A binder at this site has to satisfy two kinds of chemistry at once: covering exposed prolines, methionines and aromatic rings while accommodating the histidines and charged side chains among them. The target is a bacterial capsule polysaccharide biosynthesis protein.

Target sequence: MTAVVAHDAGGAEILSSLLRRQGNGWRAHHLLVLEGPARCIFERKLGTVDSADLGSAVDRASSVLCGTGWQSVLEVQAIALARQQRKQSVAFLDHWVNYRERFQRNGKLDLPDEIRVGDAFAFERARAAFPQLPVTQVENPYFLDLQEQFAMQQPAAGRREELNFLYVCEPVREHALKQYGDERHWGYTEEDALRYFLDNVRVFGRPVGRILIRPHPAEQPCKYDAIAREYELPVSFSEGRELAAEIVDSDWLAGCNSMAMVMGLLAGRQVACCIPPGGPQCVLPQPEIRSLQAMVAGAAR

Starting minibinder, 72 residues: RRRRTRDLDGFVDDLYLEYIFFYSAKPNEDGLFILEASIESLERNFDPDNPRVVEALEFFQDERDAFLENNR

Co-folded model of the target and the binder:
């Protein structure tokens, strides 16, 4: 029996997908301890679930598998209780930053016996953060589920002459203004980035079939209409339909720092970061994300 | 001027994707901006009596309130 412990959404998505991927047999081998947002996430993935209290679950289990969290002590308490009972604990790290801090409470560091991560970038970061612990890389179960969902939506299509683009937008100026008092704090605006993409769309090397602009949920739908009219390009605007459907209909996903760009990579699409000169580096760690600046520089040679 | 109908499910999916990034990295002021913008956008763009909208609002409001409590 393994006690599976989750509170925060990142760990809950990973662990619920891990169990879902085992098929219906997981119930015979796992006890769940779910708090905060984890309960609804597990129910969405697995159907009706029963959550035990932490003490009862660890007592009945031979080992603990937990996520990590920022909003609760639950995961750290599970690690500590497993140690007290001389049982193995494994923590699955989500995301790519701030690893050691997840195991600190009131100045005390409570490390699991093993760290598990979902990709090679996370593996290198975790090895650096936890040099004394075993770190195991597996395929991220949450990302595997997403990849399968994308694959189910893929049309059986041959190679196309023209490129379809999905451009995902972010409210850069509003965030910069609110947090730093300067709309241009980051050295660019979302309008600068979109213009940079549209000005340079030819560097992608094939004719443009469609450019679908997807405004951020916080943005007005008409925000980019005037910019689009400046160009003789086949631009259209998303109505905010299912993101996965719009991604699979595209050859390239373009943006700046949106997590939708990671979804594009999971869907097997090409992804470009369109932060223009004067802006910062892309915050996303995936090396498959192409830099539009680098592509423009390469074309000028 | 063009009117565009917003699909609630796609809209909520986009907001949830950003929320996952916020909590996975570490909650901070940038993430609070995203949560508050998400709440305001749901309220502004959809019928507040729609059960699906109520569910989404309650989720993001609970997470915002948890962030604020943990950063007192």
């Amino acid at each position: 029996m393994t006690a599976v412990v989750a509170h925060d959404a990142g760990g809950a998505e990973i662990l619920s997908s891990l169990l879902r991927r085992q098929g219906n047999g997981w119930r015979a081998h796992h006890l769940l301890v779910l708090e905060g947002p984890a309960r609804c996430i597990f129910e969405r993935k697995l159907g009706t679930v029963d959550s035990a209290d932490l003490g009862s679950a660890v007592d009945r289990a031979s080992s603990v598998l937990c996520g990590t969290g920022w909003q609760s002590v639950l995961e750290v308490q599970a690690i500590a209780l497993a140690r007290q009972q001389r049982k193995q604990s494994v923590a699955f790290l989500d995301h790519w930053v701030n690893y050691r801090e997840r195991f600190q409470r009131n100045g005390k560091l409570d490390l699991p016996d093993e760290i598990r991560v979902g990709d090679a970038f996370a593996f290198e970061r975790a090895r650096a953060a936890f040099p004394q612990l075993p770190v195991t890389q597996v395929e991220n179960p949450y990302f595997l589920d997403l990849q399968e969902q994308f694959a189910m939506q893929q049309p059986a299509a041959g190679r196309r002459e023209e490129l379809n683009f999905l451009y995902v937008c972010e409210p850069v100026r509003e965030h910069a203004l609110k947090q730093y008092g300067d709309e241009r704090h980051w050295g660019y605006t979302e309008e600068d980035a979109l213009r940079y993409f549209l000005d340079n769309v030819r560097v992608f090397g094939r004719p443009v079939g469609r450019i679908l602009i997807r405004p951020h949920p916080a943005e007005q739908p008409c925000k980019y209409d005037a910019i689009a009219r400046e160009y003789e390009l086949p631009v259209s605007f998303s109505e905010g339909r299912e993101l996965a459907a719009e991604i699979v209909d595209s050859d390239w996903l373009a943006g700046c720092n949106s997590m939708a760009m990671v979804m594009g990579l999971l869907a097997g699409r090409q992804v470009a970061c369109c932060i223009p000169p004067g802006g910062p580096q892309c915050v996303l760690p995936q090396p498959e994300i192409r830099s539009l600046q680098a592509m423009v520089a390469g074309a000028a040679r | 001027r063009r009117r565009r109908t917003r699909d609630l499910d796609g809209f909520v999916d986009d907001l949830y994707l950003e929320y996952i990034f916020f909590y996975s990295a570490k909650p901070n002021e940038d993430g609070l901006f995203i949560l508050e913008a998400s709440i305001e956008s749901l309220e502004r763009n959809f019928d507040p009596d729609n059960p699906r909208v109520v569910e989404a609002l309650e989720f993001f409001q609970d997470e915002r309130d948890a962030f604020l409590e943990n950063n007192r």

All structures and binding outcomes here are computed predictions, with no measurements behind them. Each design alters the incumbent, the best binder so far, and substitution positions always refer to the binder.

## Design 1

Q: True or false: A to Q at position 25, with F to Y at position 59, weakens predicted binding.

A: True, by a wide margin, so the starting design stays. In helix 1, Q25 keeps alanine's backbone hydrogen bond to target N98 and adds contact with target H95, V97 and V283. In helix 3, Y59 still rests on target P37. However, the binder shifts, losing hydrogen bonds to target E13 and E239. Crowding by glutamine is plausible, though neither substitution is tested alone.

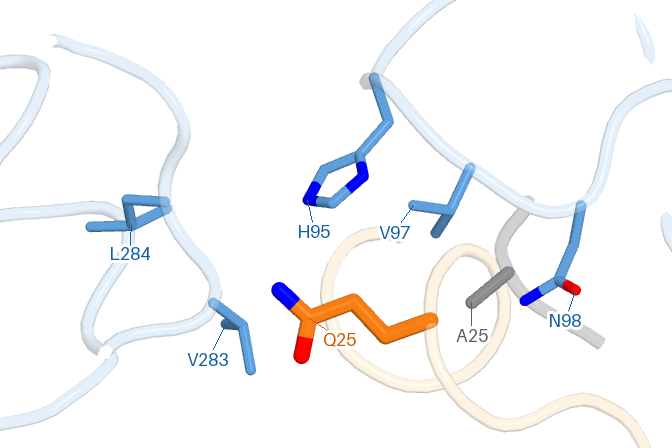
A to Q at position 25 near target H95, V97 and N98, with the old binder laid onto the new pose (old side chain gray, new orange, target residues blue). In every panel, a dashed line is a polar contact in that particular model; the text goes by what most predictions agree on, which may be fewer bonds.

## Design 2

Q: Is D to Q at position 30 expected to make the binder stick better?

A: No, predicted binding stays roughly where it was, and the incumbent remains. This helix 2 aspartate only grazes target H175, Q179 and Y180, and glutamine grazes just Q179. The charge seems to contribute little in this pose.

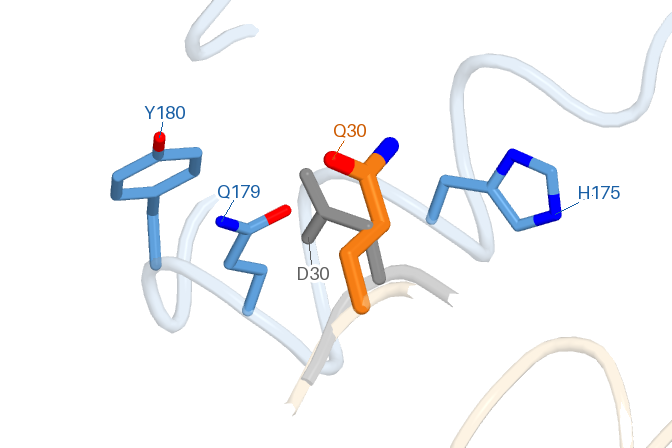
D to Q at position 30, with target H175, Q179 and Y180.

## Design 3

Q: Does D to N at position 7 improve or worsen modelled binding?

A: Neither; it looks neutral and is not kept. This loop residue trades contact with target R241 for G240 but retains its hydrogen bond to target E239. That bond joins two backbones, which may explain why the side chain can change.

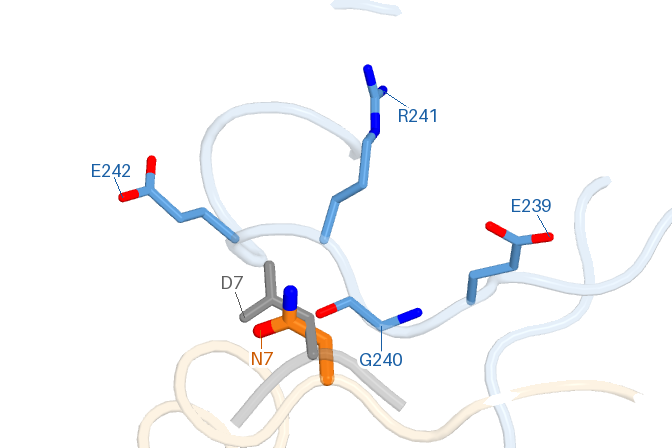
D to N at position 7, with target E239, G240 and R241.

## Design 4

Q: Does the variant with E to Y at position 18 lose predicted affinity?

A: Yes, modelled affinity drops, so glutamate stays. From helix 1, E18 both touches and hydrogen-bonds to target H216. Tyrosine keeps only the contact, and binder D7 also leaves target R241. A carboxylate probably pairs with this histidine in a geometry that the bulkier phenol cannot match.

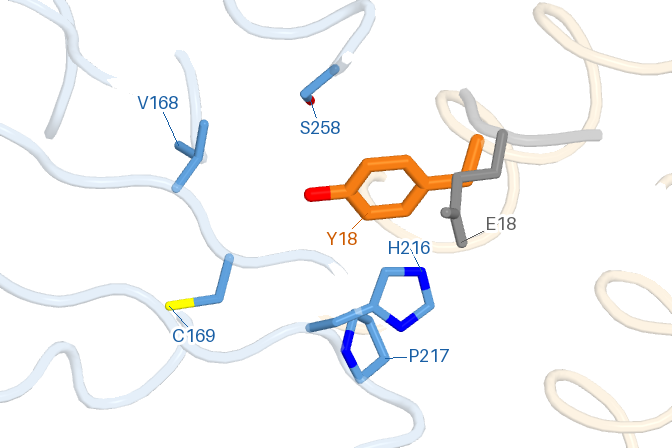
E to Y at position 18, with target H216 and P217.

## Design 5

Q: True or false: relative to the incumbent, G to A at position 10 with F to K at position 33 would favor predicted binding.

A: False; the pair is predicted to disfavor it strongly and is dropped. Position 10, in helix 1, only brushes the target either way. In helix 2, F33 lies against target E174, H175 and K178, whereas lysine holds only K178, hydrogen-bonding to its backbone. Backbone bonds to target E239 and W70 also vanish. Losing the broad aromatic face may be costly, but that change is not isolated.

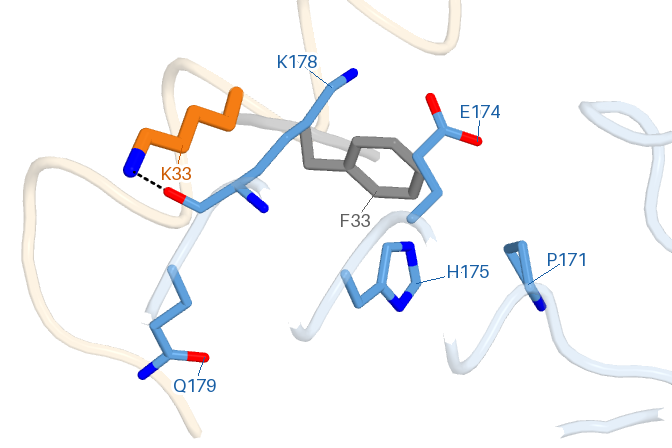
F to K at position 33, with target E174, H175 and K178.

## Design 6

Q: Does G to A at position 10, with A to E at position 66, make the modelled association less stable?

A: No, it is predicted to be more stable, and this becomes the incumbent. In helix 3, A66 merely skims target Q71, while the longer glutamate reaches a hydrogen bond with target H7. Binder F59 also gains target C40. A10 remains marginal to the interface, though alanine may steady its helix. Either substitution could help.

The bonds to target E239 and W70 disappear here too, which points toward lysine 33 as the likelier problem in design 5.

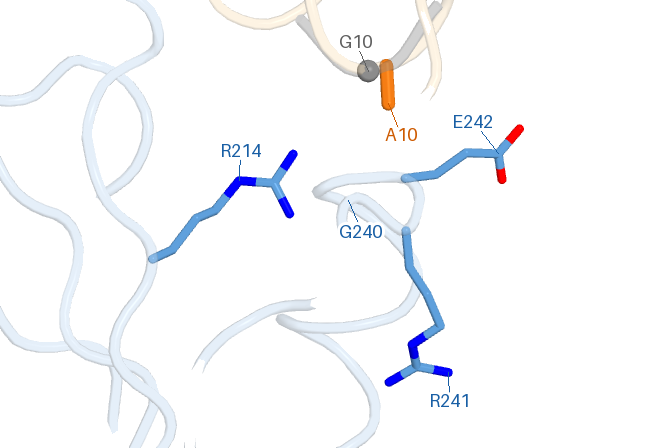
G to A at position 10, with target R214, G240, R241 and E242.

## Design 7

Q: True or false: Y to N at position 23, with K to I at position 26, is predicted to make a weaker binder.

A: True, and neither is kept. Y23 in helix 1 leans on target Q71, and K26 in the following loop lies against target W70. Their replacements hardly reach the target. Binder Y19 gains a hydrogen bond to target Q71, but packing with target A9, C40 and A260 is lost. The shorter side chains probably cover this surface less well.

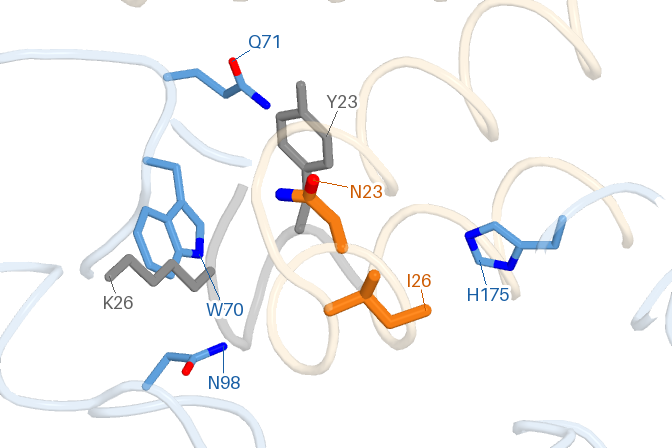
Y to N at position 23 and K to I at position 26, with target W70, Q71 and N98.

## Design 8

Q: Would you expect A to F at position 25 to make the binder stick better?

A: No, predicted binding is far worse, and alanine stays. In the incumbent, A25 sits against target H95 and makes a backbone hydrogen bond to target W70. Phenylalanine instead reaches target W96, M259, L284 and P285, while binder L17 loses target M259 and A260. The ring seems to gain its contacts by disturbing the fit of helix 1. Together with design 1, this suggests that position 25 needs to stay small.

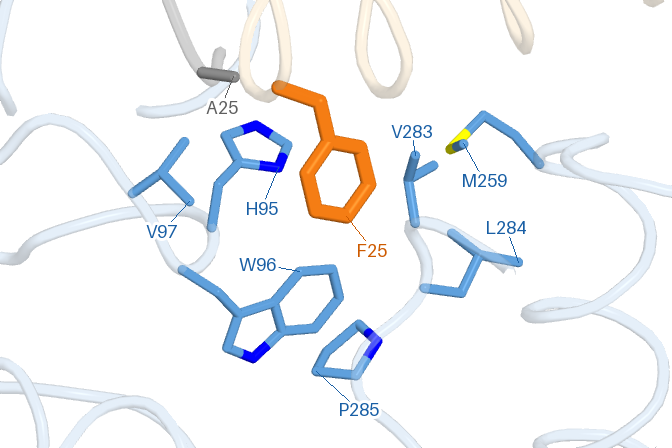
A to F at position 25, with target H95, W96, M259 and L284.

## Design 9

Q: Can you tell whether E to L at position 18, with F to Y at position 59, improves or worsens predicted binding?

A: It worsens it greatly, so the incumbent stands. Beforehand, E18 hydrogen-bonds to target H216 and F59 covers target P37 and C40. The variant cannot be placed reliably, so its contacts are unknown. Leucine's side chain cannot hydrogen-bond, which fits the lesson of design 4, but tyrosine 59 also appears in design 1 and may share the blame.

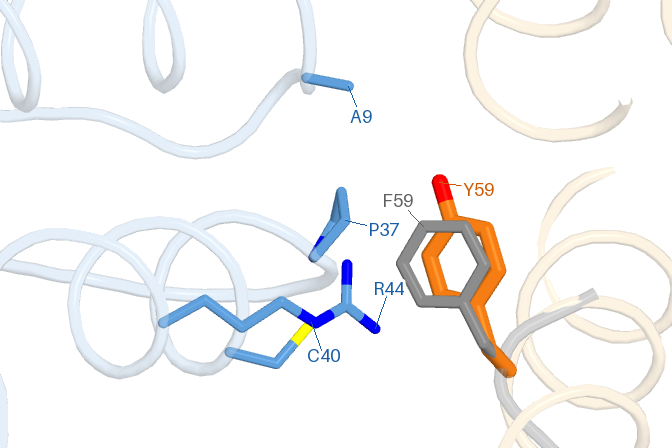
F to Y at position 59 near target P37 and C40, with the variant laid onto the earlier design's pose.

## Design 10

Q: Does combining D to E at position 30 with E to A at position 40 cost predicted affinity?

A: Yes, computed affinity falls, and both helix 2 substitutions are discarded. In this incumbent, D30 hydrogen-bonds to target H175; glutamate, one carbon longer, gives that up and touches target Q179. Alanine 40 removes a likely repulsion with target E174 but makes no lasting contact, and binder F59 loses target C40. Any electrostatic relief apparently fails to offset these losses.

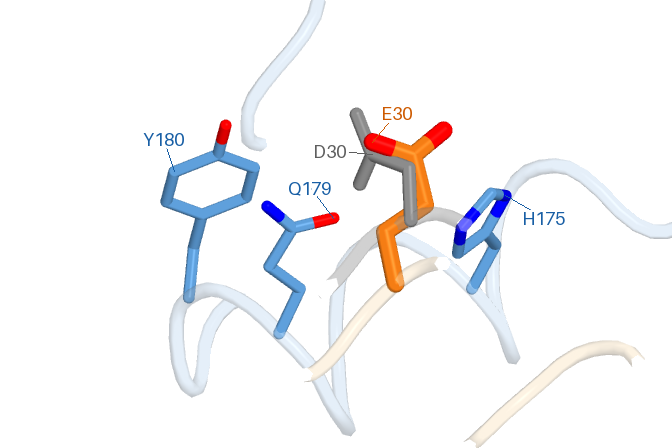
D to E at position 30, with target H175, Q179 and Y180.

## Design 11

Q: True or false: Y to L at position 23 with E to W at position 40 would favor modelled binding over the incumbent.

A: False; predicted binding is much poorer, and neither is adopted. Leucine keeps tyrosine's contact with target Q71 and adds a backbone hydrogen bond to target W70. Tryptophan removes the negative charge near target E174 and rests on target K178. Binder K26 loses target W70 and binder F59 loses target C40, but this mix of gains and losses does not explain so large a drop.

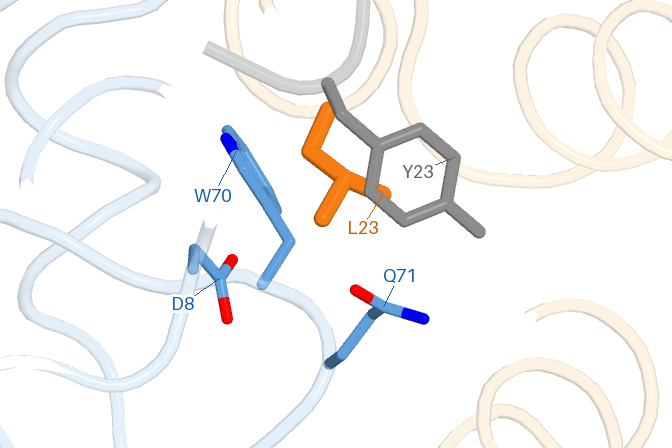
Y to L at position 23, with target D8, W70 and Q71.

## Design 12

Q: Does I to V at position 34 make the computed association less stable?

A: No, predicted stability rises, and valine joins the incumbent. Neither side chain at this helix 2 position touches the target consistently, but the binder's neighboring F33 gains contact with target Q179. Trimming one carbon may let the helix settle differently, an indirect effect that the contacts cannot establish.

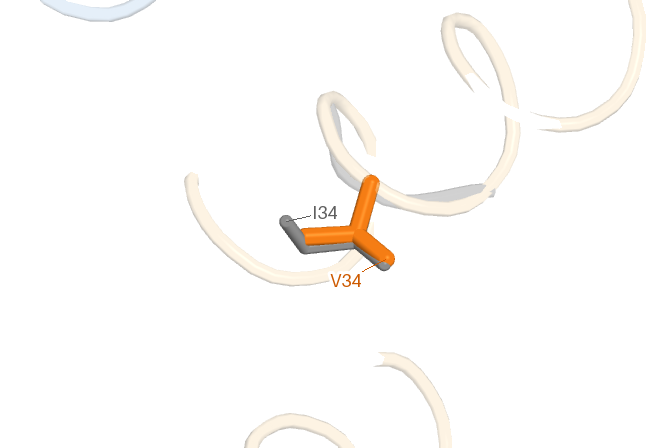
I to V at position 34, with no target residue near enough to draw.

## Design 13

Q: True or false: D to R at position 7, with Y to F at position 23, weakens predicted binding.

A: False, it is predicted to be stronger, and both are carried forward. Arginine settles against target G240, which aspartate only grazes. Nearby, binder R4 recovers its salt bridge to target D225, hydrogen bond to target P221 and contact with target F237. Phenylalanine still meets target Q71, so the hydroxyl looks dispensable. A more positive loop may suit this acidic neighborhood, although the credit cannot be divided.

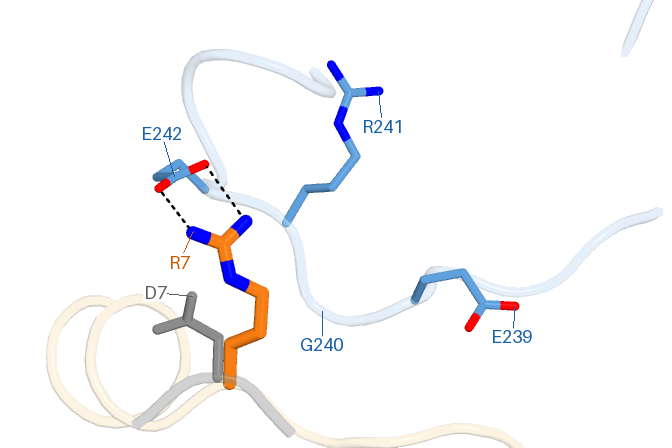
D to R at position 7, with target E239, G240, R241 and E242.

## Design 14

Q: Is R to N at position 7, with D to M at position 30, expected to make the binder stick better?

A: No, predicted binding hardly moves, and the incumbent is retained. Asparagine only skims target G240, and binder R4 loses its recovered contacts. Methionine exchanges aspartate's hydrogen bonds to target H175 and Y180 for packing against target H175 and K178. That packing may compensate, or the lost bonds may be worth less than they appear.

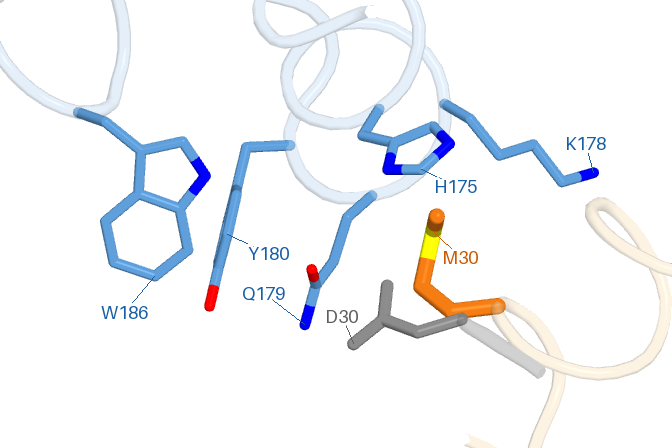
D to M at position 30, with target H175, K178 and Y180.

## Design 15

Q: Does T to R at position 5 improve or worsen computed binding?

A: Neither; it looks neutral, so threonine stays. Both loop residues make only glancing contact with target E239 and G240. Extra positive charge seems to add little without a firm partner.

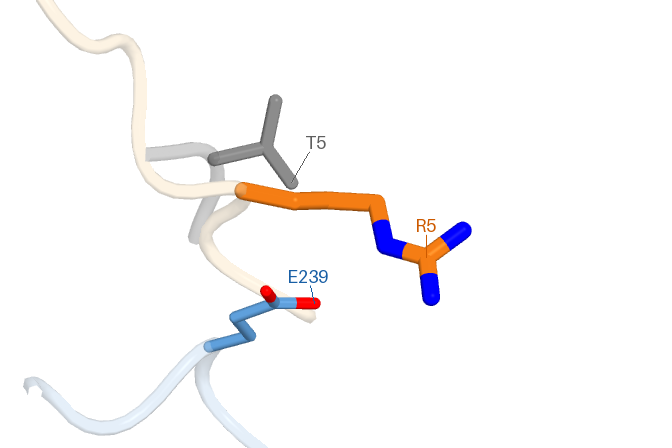
T to R at position 5, with target E239.

## What this target wants

Design 13 is the best overall, with predicted binding far better than the start. It carries D to R at position 7, G to A at position 10, Y to F at position 23, I to V at position 34 and A to E at position 66.

Final sequence: RRRRTRRLDAFVDDLYLEYIFFFSAKPNEDGLFVLEASIESLERNFDPDNPRVVEALEFFQDERDEFLENNR

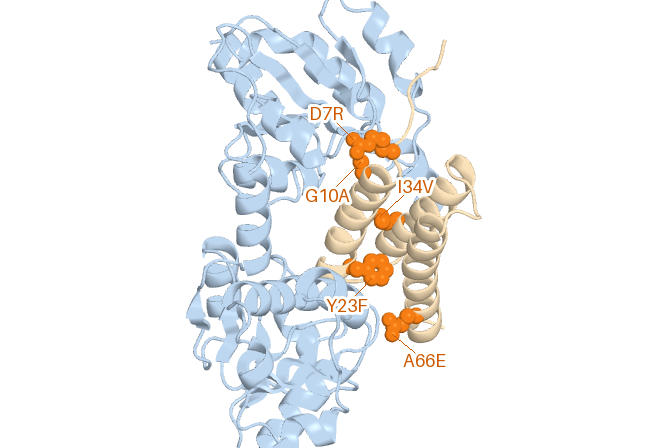
The final complex, with the target pale blue, the binder pale orange and side chains that differ from the start as orange spheres.

The predictions favor an interface built on helix 1. Its nonpolar F11 and L15 cover target P217, while L17 and F21 cover target M259. Its polar D14, Y16, E18 and S24 pair with target R214, E13, H216 and D94, respectively. Most of these roles rest on modelled contacts alone; single substitutions directly support glutamate at 18 and a small residue at 25.

Around this core, the predictions favor valine at 34 and, less certainly because substitutions come in pairs, aromatic rings at 23 and 33, lysine at 26, phenylalanine at 59, and alanine at 10 with glutamate at 66. Positions 5 and 7 look tolerant, while the response at 30 varies with the side chain and its context.

The predictions argue against bulk at 25, losing the hydrogen bond at 18, and probably removing the rings at 23 or 33. New contacts alone are a poor guide, so weigh each against what the rest of the interface gives up.